The antibody covered a patch made largely of loops on the Ig-like V-type domain of the donkey (Equus asinus) polymeric immunoglobulin receptor. That surface mixed small nonpolar side chains and exposed backbone with acidic and basic residues. All structures and binding effects described here came from prediction, and none was measured.

Target sequence: GGKVSISCPFTSANLPNVKSVCKQIADKHCVRVIDSAGYKEPSYEGRAKLIIQGTTQTEFFFIIDQLQVEDDGKYVCQAGDDSSGDKSNVDLHV

Starting Fv: VH: QVQLVQSGAEVKKPGASVKVSCKASGYSFTNYYIHWVRQAPGQGLEWMGYIDPEDGDTKYNEKFKGKATMTSDTSASTAYMELSSLRSDDTAVYYCARKSGQTYDLAYWGQGTTVTVSS VL: DIVMTQSPSTLSASVGDRVTITCKASQSINKKLAWYQQKPGKAPKLLISDASTLQSGVPSRFSGSGSGTEFTLTISSLQPDDFATYFCQQDYRFPWTFGQGTKLEIK

Co-folded model of the target and the binder:
Amino acid sequence: GGKVSISCPFTSANLPNVKSVCKQIADKHCVRVIDSAGYKEPSYEGRAKLIIQGTTQTEFFFIIDQLQVEDDGKYVCQAGDDSSGDKSNVDLHV
Amino acid sequence: QVQLVQSGAEVKKPGASVKVSCKASGYSFTNYYIHWVRQAPGQGLEWMGYIDPEDGDTKYNEKFKGKATMTSDTSASTAYMELSSLRSDDTAVYYCARKSGQTYDLAYWGQGTTVTVSS
Amino acid sequence: DIVMTQSPSTLSASVGDRVTITCKASQSINKKLAWYQQKPGKAPKLLISDASTLQSGVPSRFSGSGSGTEFTLTISSLQPDDFATYFCQQDYRFPWTFGQGTKLEIK
């Protein structure tokens, strides 16, 4: 039932680029949870948000409210896309 | 079926305002942003920005800041775009659109709203 | 802003022809490119996402390829329904930008 804010740093080259967060379900599979182009995975409806602060901040935030046990796991933050973007990993323990 | 249905064509004089609506159905309105795209006569498509209907957050293409204002009404599953201080070069077809699921491309489009600005 | 440049601007072809439309990005967009078809008076219709992924319901004669800065849309055997204007769009970084369009006309 809690709330968490996950910090996702990136380099300034990716300031204008789309941001996303996926949840890793296997070593080679990461399932999209949310992106800055307007997707929210249905199980996160009403309780997930990306906060992207202006055009100079090299950090975005992934917010999960109403935490559920199923939210536990590894999340990959990405600024830019595919293999050329900035990635950071965050373990969420619920 | 995902559908986006826009308000009808508008003819306006310079200096006036117009508000275009985009009613969504067939999906949970707050799970996806509504994007706006314009197409001037004889020109290509221009991305104008988006609104997150869940909380009203917006992002504007710099070209349209101060011209366009995007809002939404979640109880009506409807997004709006208002164009202010209309000029003849604002004459265009204005589309609302929604992205695909996990890809970023625009899979669902409204039928377009023609706004004509003439003296 | 990333400039998307299509060629040719107009293409005349006959039913049954193989046609190729190209799209060049002013900087690398990886594979984040969409192709749309637009007929007069109608909204654009998404054909291809992520450079090469064909959308459900789009005929298999349409295909896309490319990565980085150069992309192609190919129609392997042109049908009467394919005469339209085609746009590419990058969705790699904001603002999203479209190519100027390629009008495909009957010869």

HC and LC mark the antibody's heavy and light chains, and unprefixed residues belong to the target. Numbering runs sequentially along each chain. Initially, the heavy chain lay across R32, D35 to K40, E45 and K49, while the light chain met P16 to V18, S36, A37 and D81. Each variant was compared with the baseline, the best design up to that point.

## Variant 1: LC R93S

LC R93S greatly improved predicted affinity over the starting design and was carried forward. In CDR-L3, the arginine had rested against P16 and N17 and hydrogen-bonded to N17. Serine still bonded to N17, which suggested that the long, charged side chain had cost more than its packing returned.

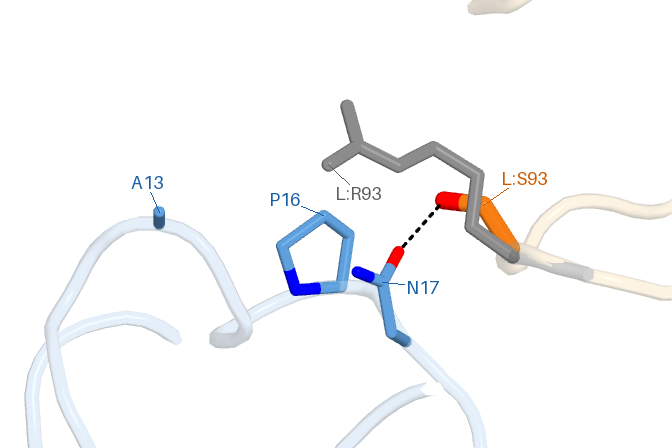
LC R93S near A13, P16 and N17, with the old side chain gray, the new one orange and target residues blue. These views use one predicted model apiece and draw its polar contacts as dashes; the text goes by what most predictions agree on, which may be fewer bonds.

## Variant 2: HC Y33I

With HC Y33I, the modelled grip loosened sharply, and the baseline stood. This CDR-H1 tyrosine had covered A37 and G38 while its backbone hydrogen-bonded to that of G38. The variant could not be placed reliably, so its contacts were unknown. A flat ring probably suited such small residues better than branched isoleucine did.

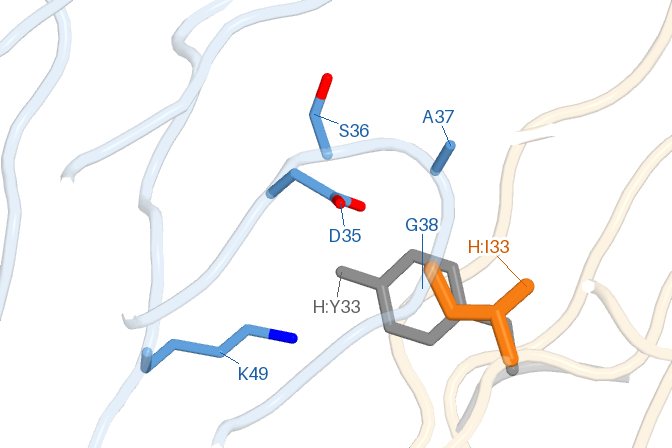
HC Y33I overlaid on the earlier pose, near D35, S36, A37, G38 and K49.

## Variant 3: LC D91T

LC D91T seemed to help predicted binding and joined the baseline. Both residues at this CDR-L3 position only grazed V18. Elsewhere, LC Y92 gained contact with G80, and HC D52 lost its salt bridge to K40. These shifts did not clearly explain the gain.

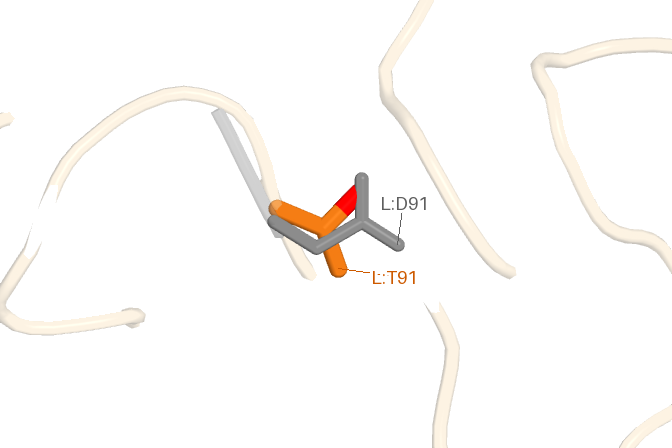
LC D91T, with no target residue near enough to be drawn.

## Variant 4: HC Q102P + LC Y92N

The affinity prediction for HC Q102P + LC Y92N was an improvement, and both edits were kept. In CDR-H3, proline preserved glutamine's backbone hydrogen bond to R32 and its packing against R32 and Y39. In CDR-L3, asparagine retained the backbone bond to V18 but gave up tyrosine's contacts with N17, G80 and D81. Meanwhile, HC K99 settled against Y39 and LC K32 against V18. Proline may have stiffened its loop, but neither edit could be credited alone.

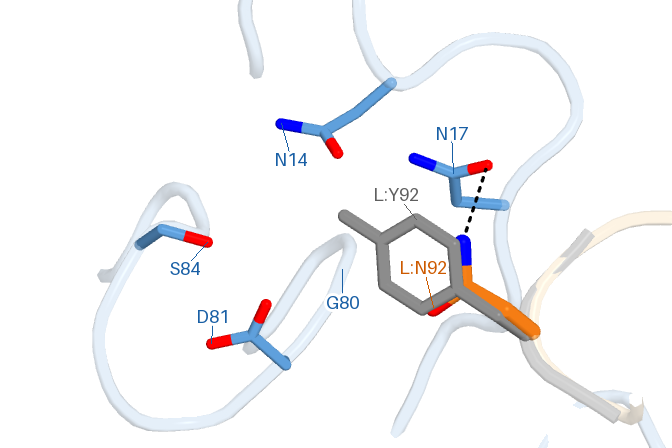
LC Y92N near N14, N17, G80, D81 and S84.

## Variant 5: HC N31D

Computed binding strength for HC N31D was far below the baseline's. This CDR-H1 position kept its backbone bond to K40 and still lay against E45, but now brought a negative charge to that glutamate. Repulsion probably outweighed the gains elsewhere, which included a restored salt bridge from HC D52 to K40.

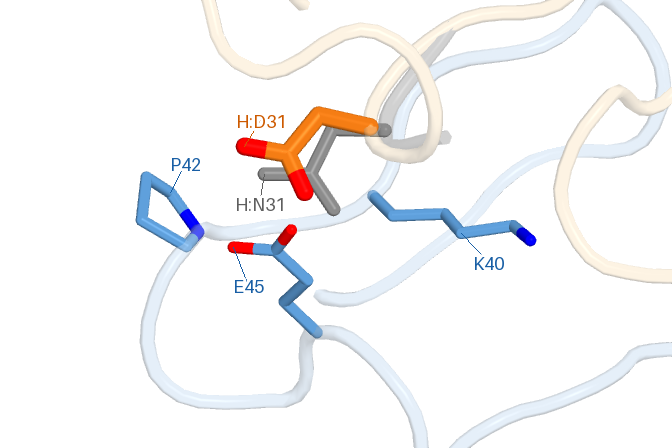
HC N31D beside K40, P42 and E45.

## Variant 6: LC S93D

In silico, the affinity of LC S93D declined relative to the baseline. Aspartate touched P16 and hydrogen-bonded to N17 just as serine had, so the contacts offered no explanation. Since arginine had also fared worse than serine, the position seemed to prefer a small, uncharged residue.

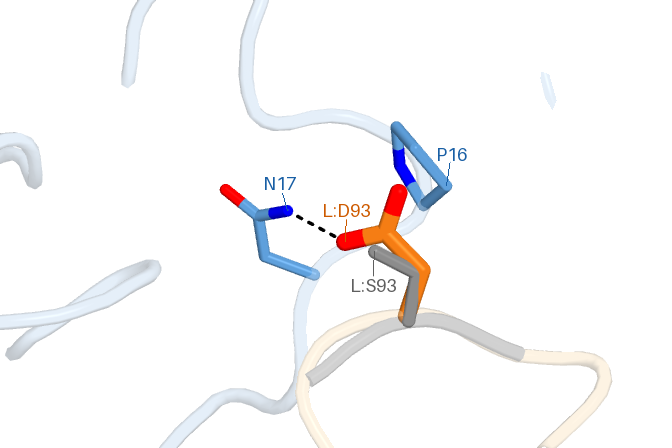
LC S93D beside P16 and N17.

## Variant 7: LC N30S + LC W96F

LC N30S + LC W96F loosened the predicted grip. In CDR-L1, serine kept the contact with D81 and added a hydrogen bond. In CDR-L3, phenylalanine reached V18 as well as tryptophan's partner, A37. However, HC Y33 lost its packing against A37, and HC Y104 against D35. Local gains may have disturbed the heavy chain's fit, though either edit could have been responsible.

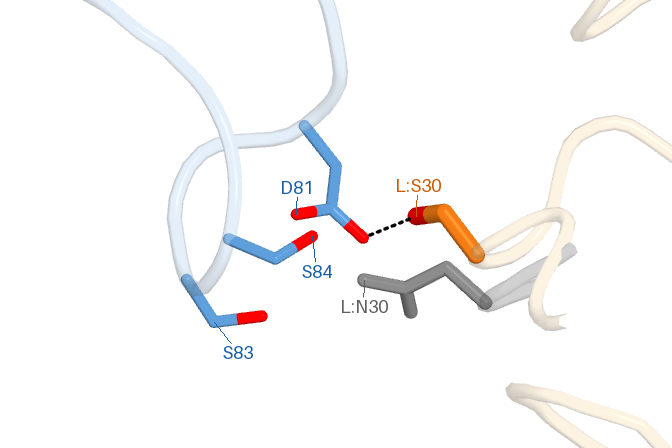
LC N30S near D81, S83 and S84.

## Variant 8: LC T91Y + LC N92H

LC T91Y + LC N92H appeared to hurt modelled binding badly. Tyrosine, despite its size, made as little contact with V18 as threonine had. Histidine kept the backbone bond to V18 and added packing and a hydrogen bond with D81, while LC K32 lost touch with V18. The two larger side chains may have crowded CDR-L3, but their effects could not be separated.

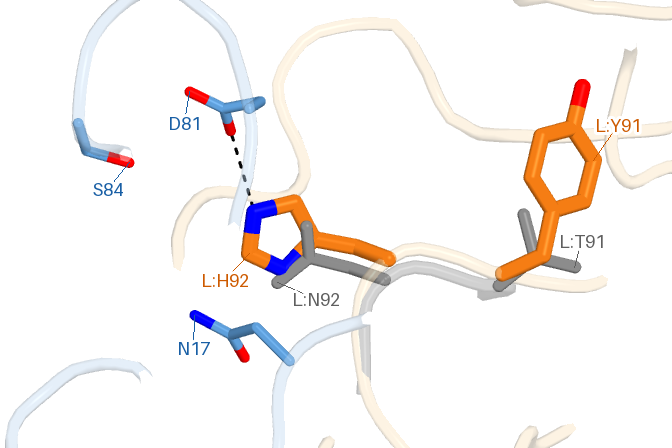
LC T91Y + LC N92H near N17, D81 and S84.

## Variant 9: LC N30V

For LC N30V, predicted affinity showed no real departure from the baseline, which kept its asparagine. Valine leaned on D81 much as asparagine had, suggesting that this contact did not require a polar side chain.

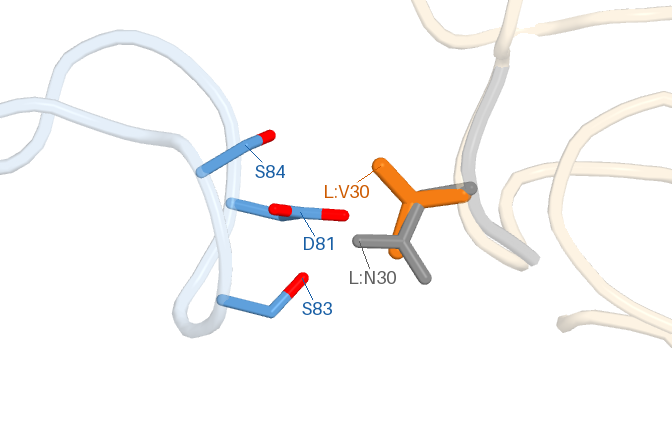
LC N30V near D81, S83 and S84.

## Variant 10: HC K99R + LC T91I

Expected binding strength for HC K99R + LC T91I was much lower than for the baseline. The CDR-H3 lysine had formed a salt bridge with D35 and lain along A37, G38 and Y39, close to the positive R32. LC T91 had only brushed V18. No dependable structure emerged for the variant. Arginine's broader head may have fitted poorly beside R32, although the isoleucine could also have contributed.

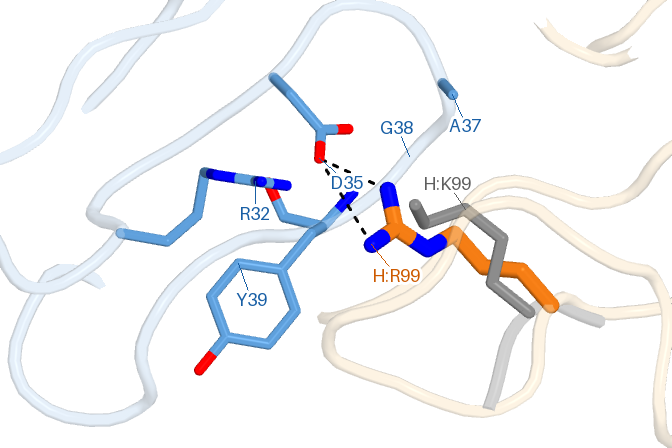
HC K99R among R32, D35, A37, G38 and Y39.

## Variant 11: HC N31Y

HC N31Y lowered computed affinity. Tyrosine kept asparagine's contacts with K40 and E45 and also reached P42, but HC S28 lost its hydrogen bond to E45. Taken with the aspartate result, this suggested that the site beside E45 disfavored added bulk, and negative charge even more.

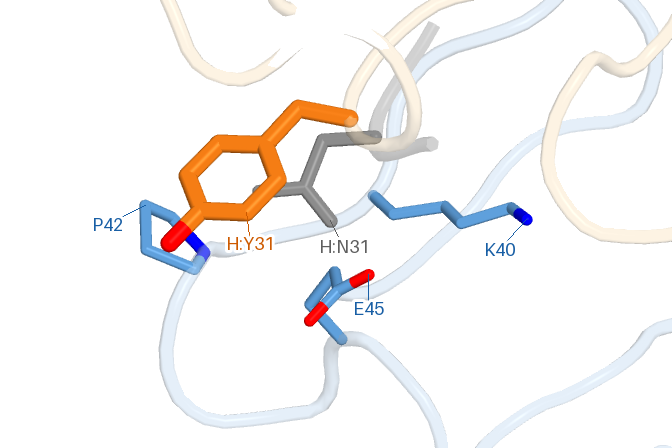
HC N31Y beside K40, P42 and E45.

## Variant 12: LC F94I

The modelled grip of LC F94I was far looser than the baseline's. Isoleucine preserved the backbone bond to P16 but lost phenylalanine's packing against V18, S36 and A37. Hydrophobicity alone was apparently insufficient, since the ring had spanned two separate stretches of the target that the shorter side chain did not reach.

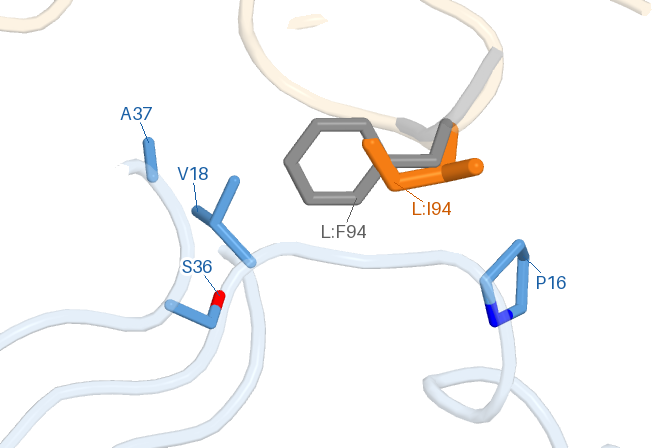
LC F94I near P16, V18, S36 and A37.

## Variant 13: LC F94Q + LC W96I

LC F94Q + LC W96I was predicted to hurt binding severely. The pair removed two CDR-L3 rings that had met A37, one of which also covered V18 and S36. The variant's placement was too uncertain to assign new contacts. The decline fitted a need for aromatic packing here, without isolating the tryptophan's share.

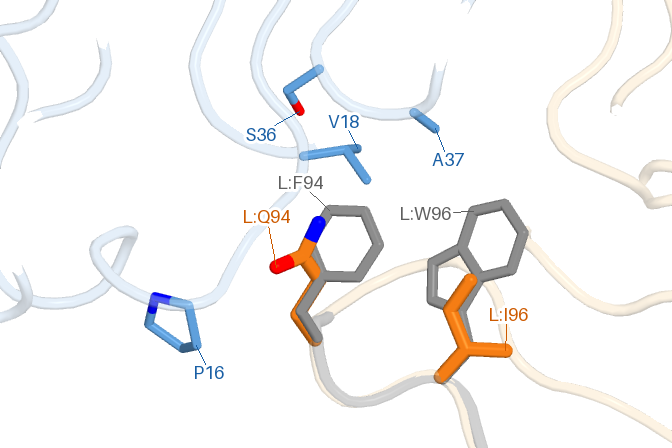
LC F94Q + LC W96I overlaid on the earlier pose, near P16, V18, S36 and A37.

## Variant 14: HC D55Q + LC S93Y

The affinity prediction for HC D55Q + LC S93Y was a steep decline. In CDR-H2, glutamine still touched K49 but lacked aspartate's salt bridge, and HC D52 and HC D57 lost their bridges to K49 too. In CDR-L3, tyrosine lay against P16 and N17 without serine's hydrogen bond. Losses at either site could have explained the result.

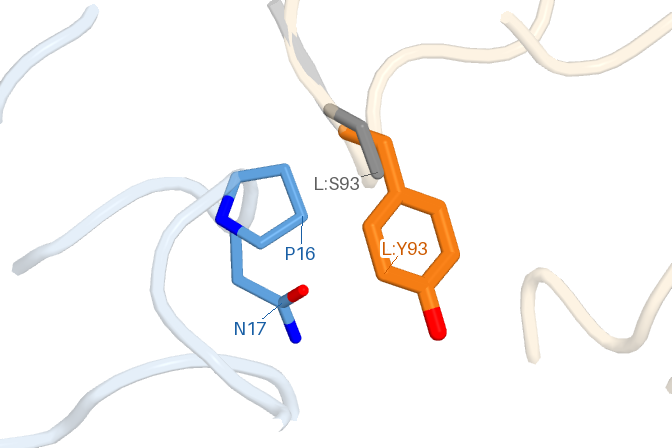
LC S93Y beside P16 and N17.

## Variant 15: HC Y32S

Predicted binding strength for HC Y32S fell far below the baseline's. Serine exchanged tyrosine's packing against Y39 for a hydrogen bond to the G38 backbone. Although other polar contacts formed, the backbone pairings of HC N31 with K40 and HC Y33 with G38 disappeared. The ring had probably helped align CDR-H1 with the target.

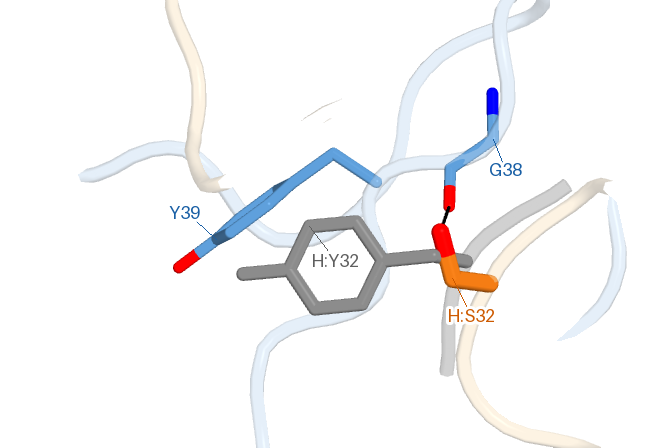
HC Y32S beside G38 and Y39.

## The final design

The best design was variant 4, which carried HC Q102P + LC D91T + LC Y92N + LC R93S. It was predicted to bind far better than the start, with a confidently modelled interface.

Final Fv: VH: QVQLVQSGAEVKKPGASVKVSCKASGYSFTNYYIHWVRQAPGQGLEWMGYIDPEDGDTKYNEKFKGKATMTSDTSASTAYMELSSLRSDDTAVYYCARKSGPTYDLAYWGQGTTVTVSS VL: DIVMTQSPSTLSASVGDRVTITCKASQSINKKLAWYQQKPGKAPKLLISDASTLQSGVPSRFSGSGSGTEFTLTISSLQPDDFATYFCQQTNSFPWTFGQGTKLEIK

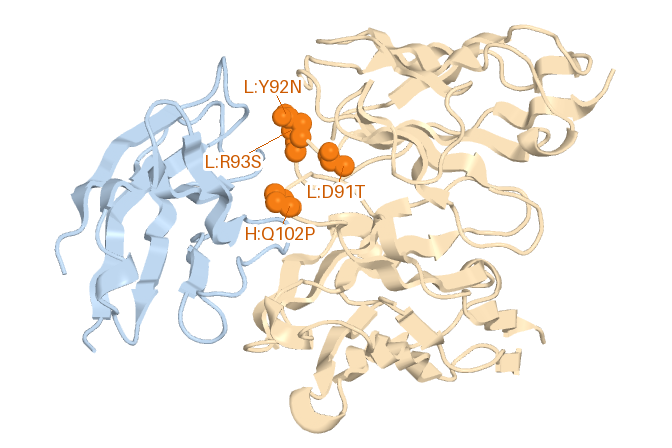
The final complex, with the target pale blue, the antibody pale orange and side chains that differ from the start as orange spheres.

The predictions favored aromatic rings over V18 and S36 to Y39, most clearly at HC Y32, HC Y33 and LC F94. They also supported keeping LC W96 against A37, HC K99 against D35 and the CDR-H2 aspartates around K49, though that evidence came from paired edits.

Around this core, compact, neutral side chains fared best: asparagine at HC 31, threonine at LC 91 and serine at LC 93, with HC P102 and LC N92 favored as a pair. LC 30 tolerated valine. The predictions argued against negative charge or bulk beside E45, charge at LC 93, and replacing the central rings with smaller residues. Extra contacts with D81 or P42 were no guarantee of better predicted binding.